# A nanobody against SpoVG from Sporolituus thermophilus DSM 23256

Target sequence: MMKITSVMFKKANRQQEKLPGVIAIANIEIENAIVIRDVLFGKYPDDSNKYFLRFPRRKSQIGFYLVAYCISKEIHEQVIAQVIEAWQRIDTNEFEQEGKTVVEIV

Starting nanobody, numbered sequentially along the chain: QVQLQESGGGLVQPGGSLRLSCAASGRTFGRRGVGWFRQAPGKGREFVASIGGIDVDTDYTDSVKGRFTISRDNAKNTMYLQMNNLKPEDTATYYCARSAFSIPVRDEDDYLHWGQGTQVTVSS

Predicted complex (target, then binder):
Amino acid sequence: MMKITSVMFKKANRQQEKLPGVIAIANIEIENAIVIRDVLFGKYPDDSNKYFLRFPRRKSQIGFYLVAYCISKEIHEQVIAQVIEAWQRIDTNEFEQEGKTVVEIV
Amino acid sequence: QVQLQESGGGLVQPGGSLRLSCAASGRTFGRRGVGWFRQAPGKGREFVASIGGIDVDTDYTDSVKGRFTISRDNAKNTMYLQMNNLKPEDTATYYCARSAFSIPVRDEDDYLHWGQGTQVTVSS
């Protein structure tokens, strides 16, 4: 199982808040080795109430390319489950006051 | 809550040395990386050096490579920046900060807990 070792949650900016369901921006540390920045973290506003991650994209001539992504549904589910667990453990006061907070997953 | 306190700054002549310390209280640095940033008058805060929390990997901005050495002493819950061959352009307020991550990172947005700063002035 791929281990998330730390997540920093940041408040979304005004433009990101216009996207339906966005809760926060997540910078995710994987295996104490790789950080993926600017992953959108949110919850669909429909009846499913499912969480989602949107990995960072870069604009090209013909659209957008993912800068990072999970290569399988199974890996995606492993990643999002760990991010959800981290989100449930945040210091809410620090997040509201500082605009960012960190959860270590050790 | 973690509280960071820098010390060891001062006035020094070019070519001189200083050793900055960053002591953590309340909580230890833990497995998180720690870094030094600096801010000269009228400029933005810039990355200087960082050290990892698990592997003692280090990272330095180019202008200080070979002159500055970052280290940490987990028993004393303290991080150090040894600054040798100081130059006038090293004049700045130096800040220590605790990273969100265990690996060395350069972006100040990845640091959450910051010290108050210590002044380093390099002048004849």

All complexes here are modeled, and all binding outcomes are predicted rather than measured.

## CDR3 and CDR1 on the target's strands

True or false: would swapping Ile103 to Ser cost the binder some predicted binding? True, binding is predicted to fall. In CDR3, Ile103 rests against target Ala33 and Val35 and makes a backbone hydrogen bond to target Glu29. Serine only grazes the target's Glu29 and Asn32, and is probably too small and polar to cover this hydrophobic patch. The starting design remains the parent sequence.

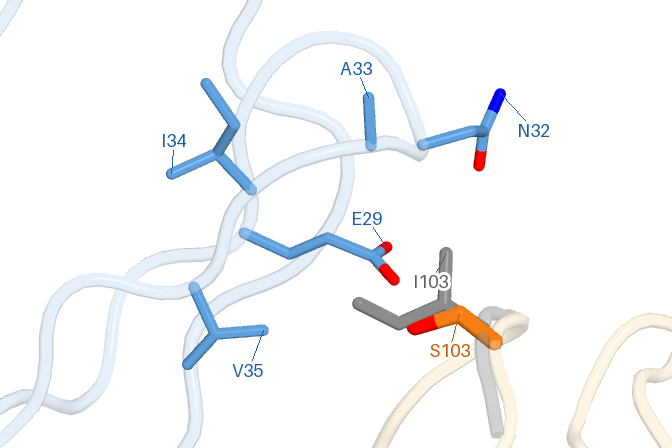
Ile103 to Ser near target Glu29, Ala33 and Val35, with the old side chain gray, the new one orange and target residues blue. Throughout, dashed lines are the polar contacts of just the one model drawn; the text counts only contacts that most of the models share.

With Leu112 to Phe, does the binder become less sticky in the model? No, it is predicted to be about equally sticky. This CDR3 leucine lies against target Lys100. The ring also reaches the target's Met8, Thr101 and Val102, and binder Phe101 picks up Met8. There seems to be room, but the extra contact brings no clear benefit, and Leu112 stays.

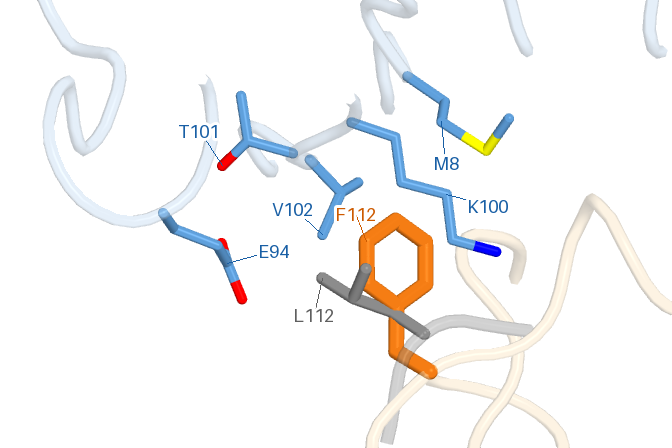
Leu112 to Phe beside target Met8, Lys100, Thr101 and Val102.

Consider Arg32 to Asn with Tyr111 to Ser. Does the pair raise, lower or preserve predicted binding? It lowers it sharply, and the model cannot place the binder reliably. In the parent sequence, CDR1's Arg32 leans on target Val102 and forms a salt bridge with target Glu104, while the backbone of CDR3's Tyr111 bonds to target Lys100. Either shortened side chain could be responsible, and neither is kept.

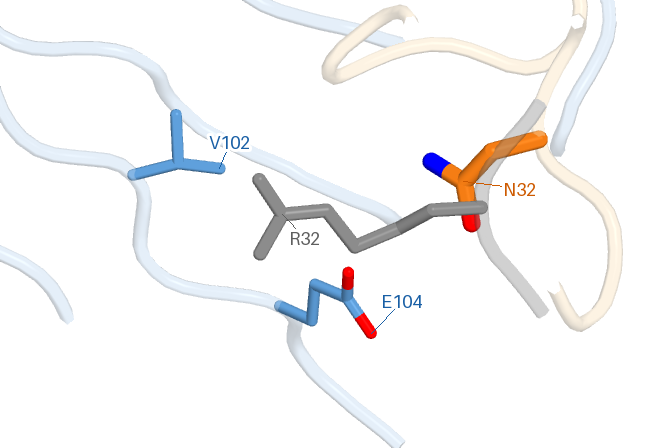
Arg32 to Asn with target Val102 and Glu104.

For Phe101 to Gln, which way does predicted binding move? Steeply downward, with no trustworthy binding position. This CDR3 ring spreads over the target's Ser6, Asn27, Glu29 and Val35. Flexible, polar glutamine probably cannot replace that broad, flat surface, so Phe101 stays.

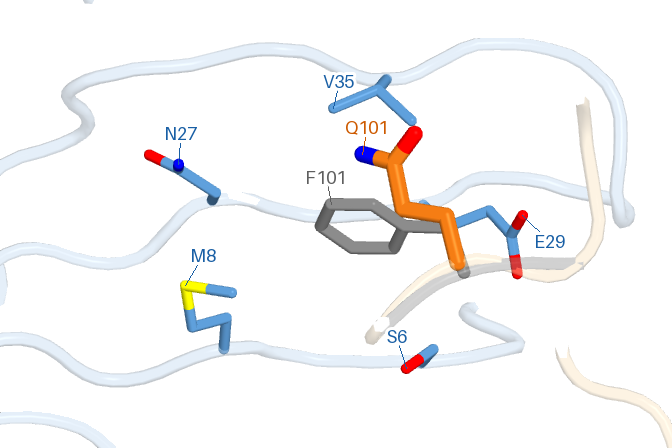
Phe101 to Gln, laid onto the earlier design's pose, near target Ser6, Asn27, Glu29 and Val35.

Does Phe101 to Leu with Leu112 to Val weaken predicted binding? Yes, greatly, and the complex is again uncertain. The swaps shrink the ring over target Val35 and the side chain against target Lys100. Given the glutamine result, losing the ring is a plausible cause, though this pair cannot establish it. Both are dropped.

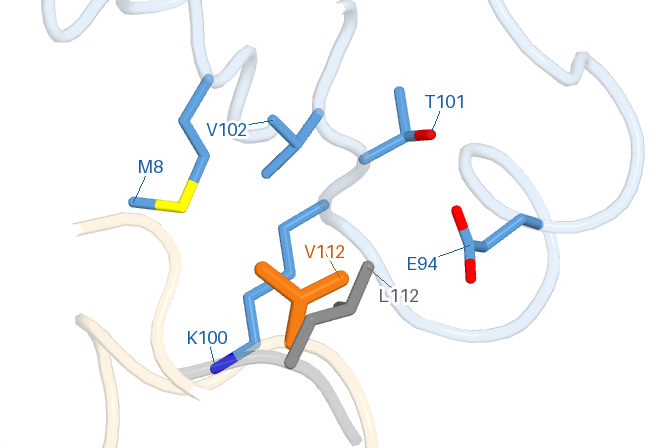
Leu112 to Val beside target Met8, Lys100 and Val102.

## The edges of the interface

Would Gly52 to Ser with Ser99 to Ala improve on the parent sequence? No, it is predicted to be a sideways move. Neither position 52 in CDR2 nor position 99 in CDR3 touches the target consistently, before or after, which may be why these small changes are tolerated. The parent sequence stands.

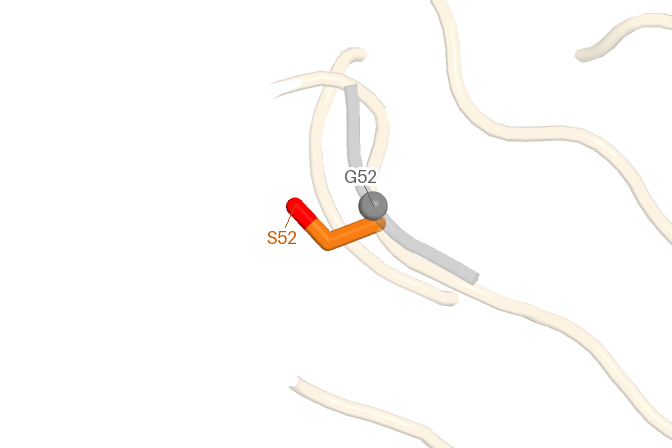
Gly52 to Ser, with no target residue close enough to draw.

True or false: would Asp55 to Thr with Asp57 to Thr cost some predicted binding? False; the design is predicted to gain binding. These CDR2 positions have no lasting contact with the target in either form, so contacts do not explain the result. Removing two negative charges might ease repulsion from acidic target residues, or settle the loop. This design becomes the parent sequence.

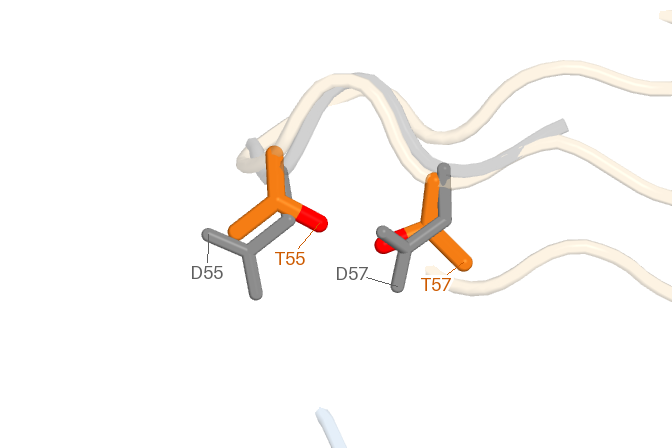
Asp55 to Thr and Asp57 to Thr, with no target residue close enough to draw.

With Tyr111 to Trp, does the binder become less sticky in the model? Yes, it is predicted to be less sticky. The backbone hydrogen bond to target Lys100 survives, and binder His113 gains a bond to target Glu94, so the contacts leave the decline unexplained. Tyrosine may suit the loop's own shape better, and it stays.

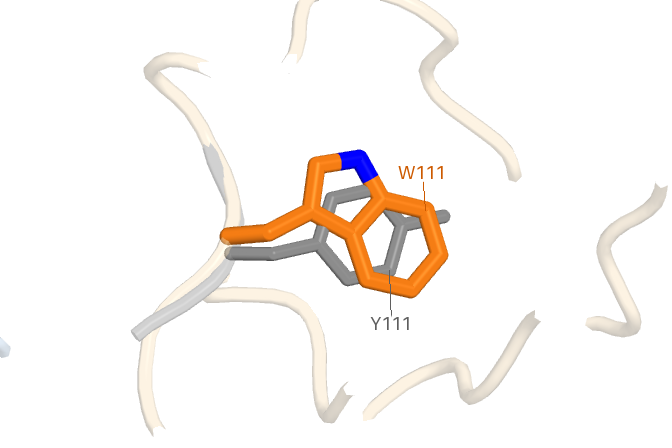
Tyr111 to Trp, with no target residue close enough to draw.

## CDR1 beside target Val102 and Glu104

Consider Arg32 to Leu. Does it raise, lower or preserve predicted binding? It raises it. Leucine gives up the salt bridge to target Glu104 but still sits against that residue and target Val102. Binder Arg31 gains a backbone hydrogen bond to Glu104, and binder His113 bonds to target Glu94, while CDR3 loses packing on the target's Ser6, Ile34 and Arg37. An exposed salt bridge competes with water, so a compact hydrophobic fit may be worth more. Leu32 joins the parent sequence.

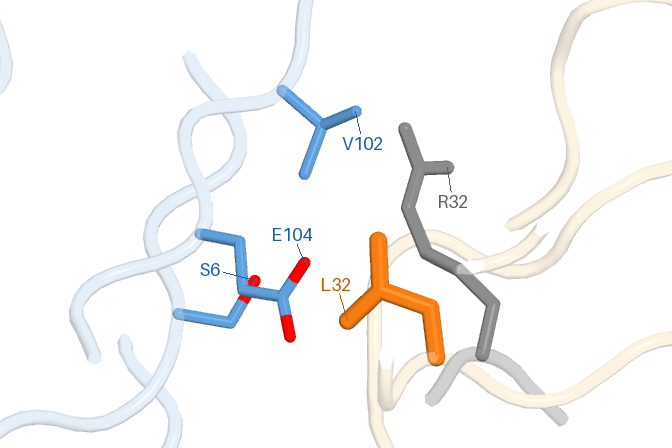
Arg32 to Leu near target Ser6, Val102 and Glu104.

For Leu32 to Arg with Gly52 to Ser, which way does predicted binding move? Downward. The salt bridge to target Glu104 returns, as does CDR3's packing on target Ser6 and Ile34. Binder Arg31, however, trades its backbone bond to Glu104 for a hydrogen bond to target Asn32. Ser52 still makes no regular contact, so reversing the previous swap is the likelier cause. Neither swap is kept.

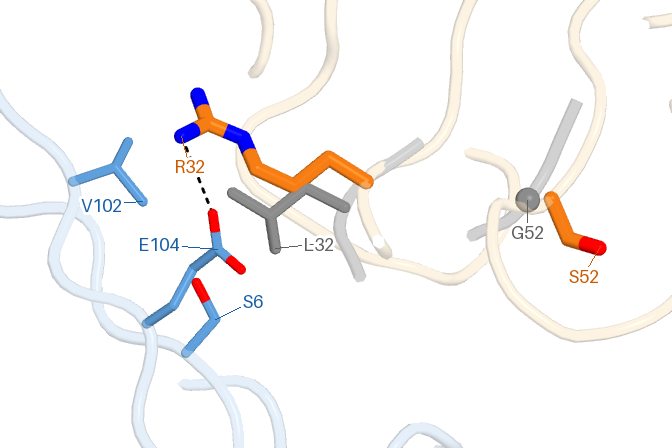
Leu32 to Arg and Gly52 to Ser, with target Ser6, Val102 and Glu104.

Does Leu32 to Tyr weaken predicted binding? Yes, by a wide margin. Where leucine nestles against target Val102 and Glu104, tyrosine merely brushes them and the target's Ser6 and Val103. Binder Arg31 also loses its backbone bond. The rigid ring probably fits poorly where flexible arginine can adapt, and Leu32 stays.

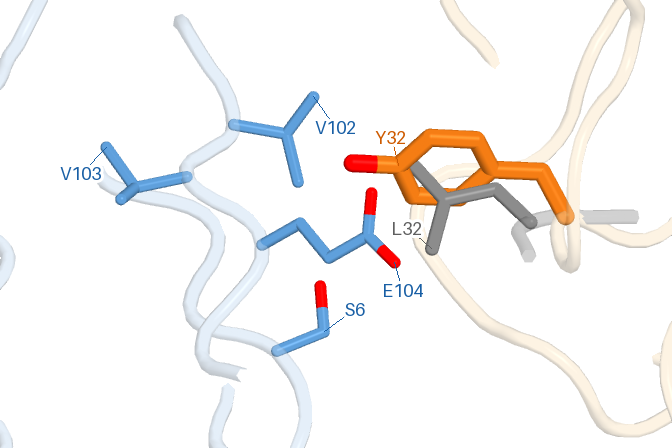
Leu32 to Tyr near target Ser6, Val102, Val103 and Glu104.

## The loops around target Lys100 to Glu104

Would Arg31 to Asn with Leu112 to Val improve on the parent sequence? No, predicted binding is about level. In CDR1, Asn31 loses arginine's packing on target Glu104 but keeps the backbone bond. Leu112 by now covers the target's Lys100, Thr101 and Val102, and valine exchanges Lys100 for Met8. A smaller hydrophobic residue seems adequate here, but the parent sequence is unchanged.

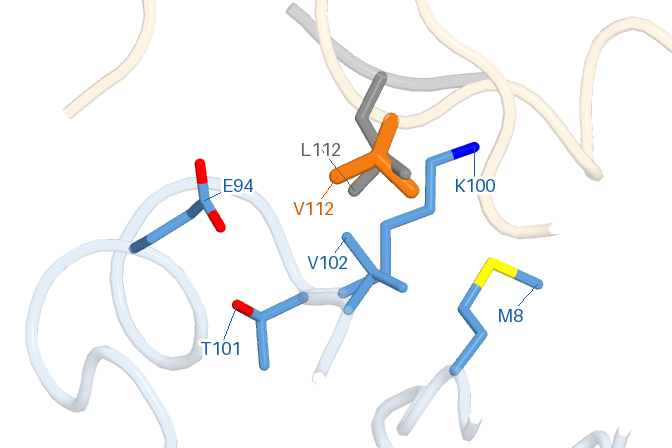
Leu112 to Val beside target Met8, Lys100, Thr101 and Val102.

True or false: would Gly30 to Asp with Leu112 to Ala cost some predicted binding? True, the predicted loss is large. CDR1's Gly30 skims target Glu104, whereas aspartate makes no stable contact, and alanine hardly reaches the surface leucine covered. Binder Arg31 loses its bond to Glu104, and Leu32 leaves target Val102. Charge repulsion, lost hydrophobic bulk or both could be at work. The pair is discarded.

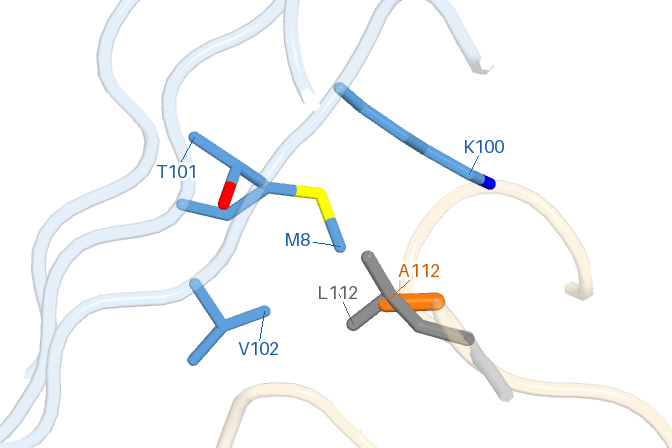
Leu112 to Ala near target Met8, Lys100, Thr101 and Val102.

With Asp110 to Glu and Leu112 to Phe, does the binder become less sticky in the model? Yes, it is predicted to be far less sticky. In CDR3, Glu110 keeps the salt bridge to target Arg37, adds packing on Arg37 and Met8, and bonds to target Asn27. Binder Phe112 and Phe101 also reach Met8, but Leu32 comes off target Val102. Phe112 alone was tolerated in the starting design, so the longer acid, or crowding between the two, is suspect. Neither is kept.

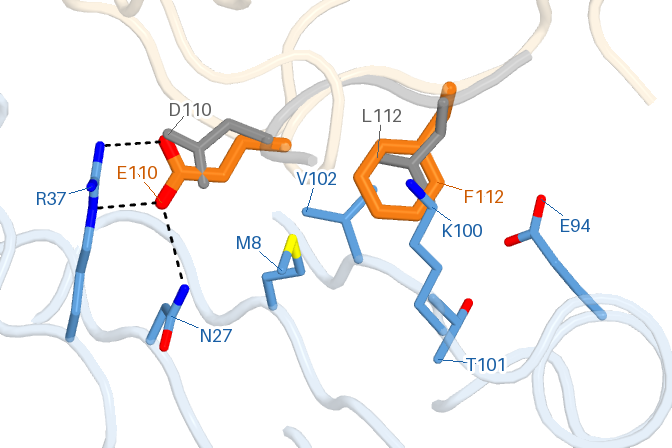
Leu112 to Phe and Asp110 to Glu among target Met8, Asn27, Arg37 and Val102.

Consider Arg31 to His with Leu112 to Asp. Does the pair raise, lower or preserve predicted binding? It lowers it substantially. His31 retains only the backbone bond to target Glu104, and Asp112 touches only target Val102. Binder Leu32 loses Val102, and binder Asp109 loses its salt bridge to target Lys100. Since position 31 accepted asparagine, a charge on the hydrophobic patch is the likelier culprit. The parent sequence holds.

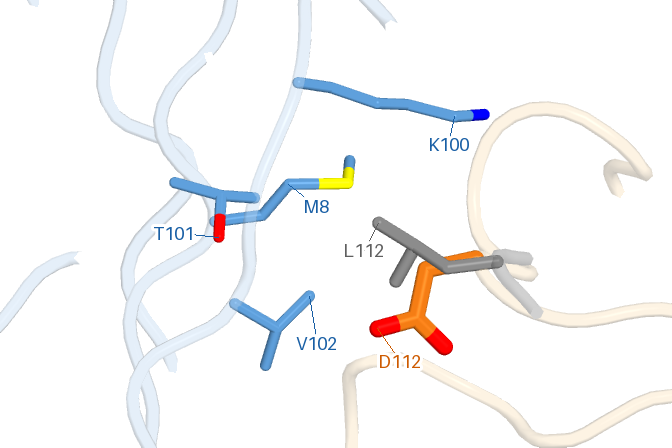
Leu112 to Asp near target Met8, Lys100, Thr101 and Val102.

## CDR3 beside target Glu29

For Gly52 to Ser with Ser102 to Thr, which way does predicted binding move? Upward. In CDR3, Thr102 preserves serine's hydrogen bonds to the target's Glu29 and Asn32 and adds packing on Glu29, while binder Ile103 gains contact with Asn32. Ser52 still has no settled contact. Threonine's extra methyl group is the likelier contributor, though it is never tested alone. Both swaps are kept.

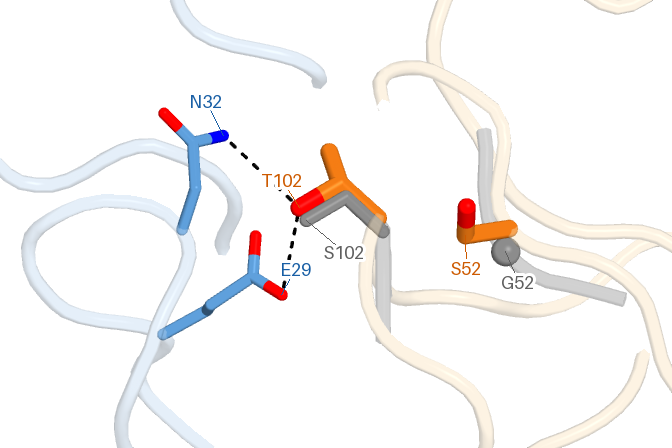
Ser102 to Thr and Gly52 to Ser, with target Glu29 and Asn32.

## The whole interface

The best design overall carries Arg32 to Leu, Gly52 to Ser, Asp55 to Thr, Asp57 to Thr and Ser102 to Thr. It is predicted to bind far better than the start, with a confidently modeled interface.

Final sequence: QVQLQESGGGLVQPGGSLRLSCAASGRTFGRLGVGWFRQAPGKGREFVASISGITVTTDYTDSVKGRFTISRDNAKNTMYLQMNNLKPEDTATYYCARSAFTIPVRDEDDYLHWGQGTQVTVSS

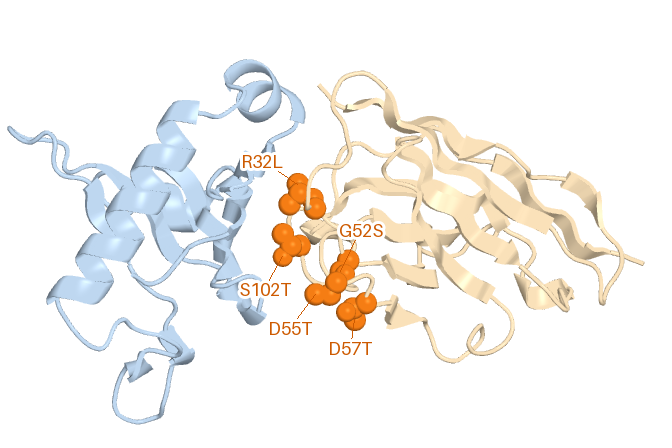
The final complex, with the target pale blue, the binder pale orange and side chains that differ from the start as orange spheres.

The predictions favor a CDR3 with phenylalanine at 101 over target Asn27, Glu29 and Val35, threonine at 102 bonding to target Glu29 and Asn32, and hydrophobic isoleucine at 103 on target Ala33 and Val35. Binder Asp109 pairs with the target's Lys10 and Lys100, and Asp110 with its Arg37. Around target Val102, the models favor leucine at binder position 32 and a hydrophobic residue of at least valine's size at 112. They also prefer tyrosine at 111 and the neutral threonine pair at 55 and 57.

They disfavor losing the ring at 101, serine at 103, and larger rings at 32 or 111. Designs with Asp30, Glu110, or alanine or aspartate at 112 also fare poorly, though each is seen only alongside another swap. On this target, a close fit appears to matter more than an extra salt bridge or a wider spread of contacts.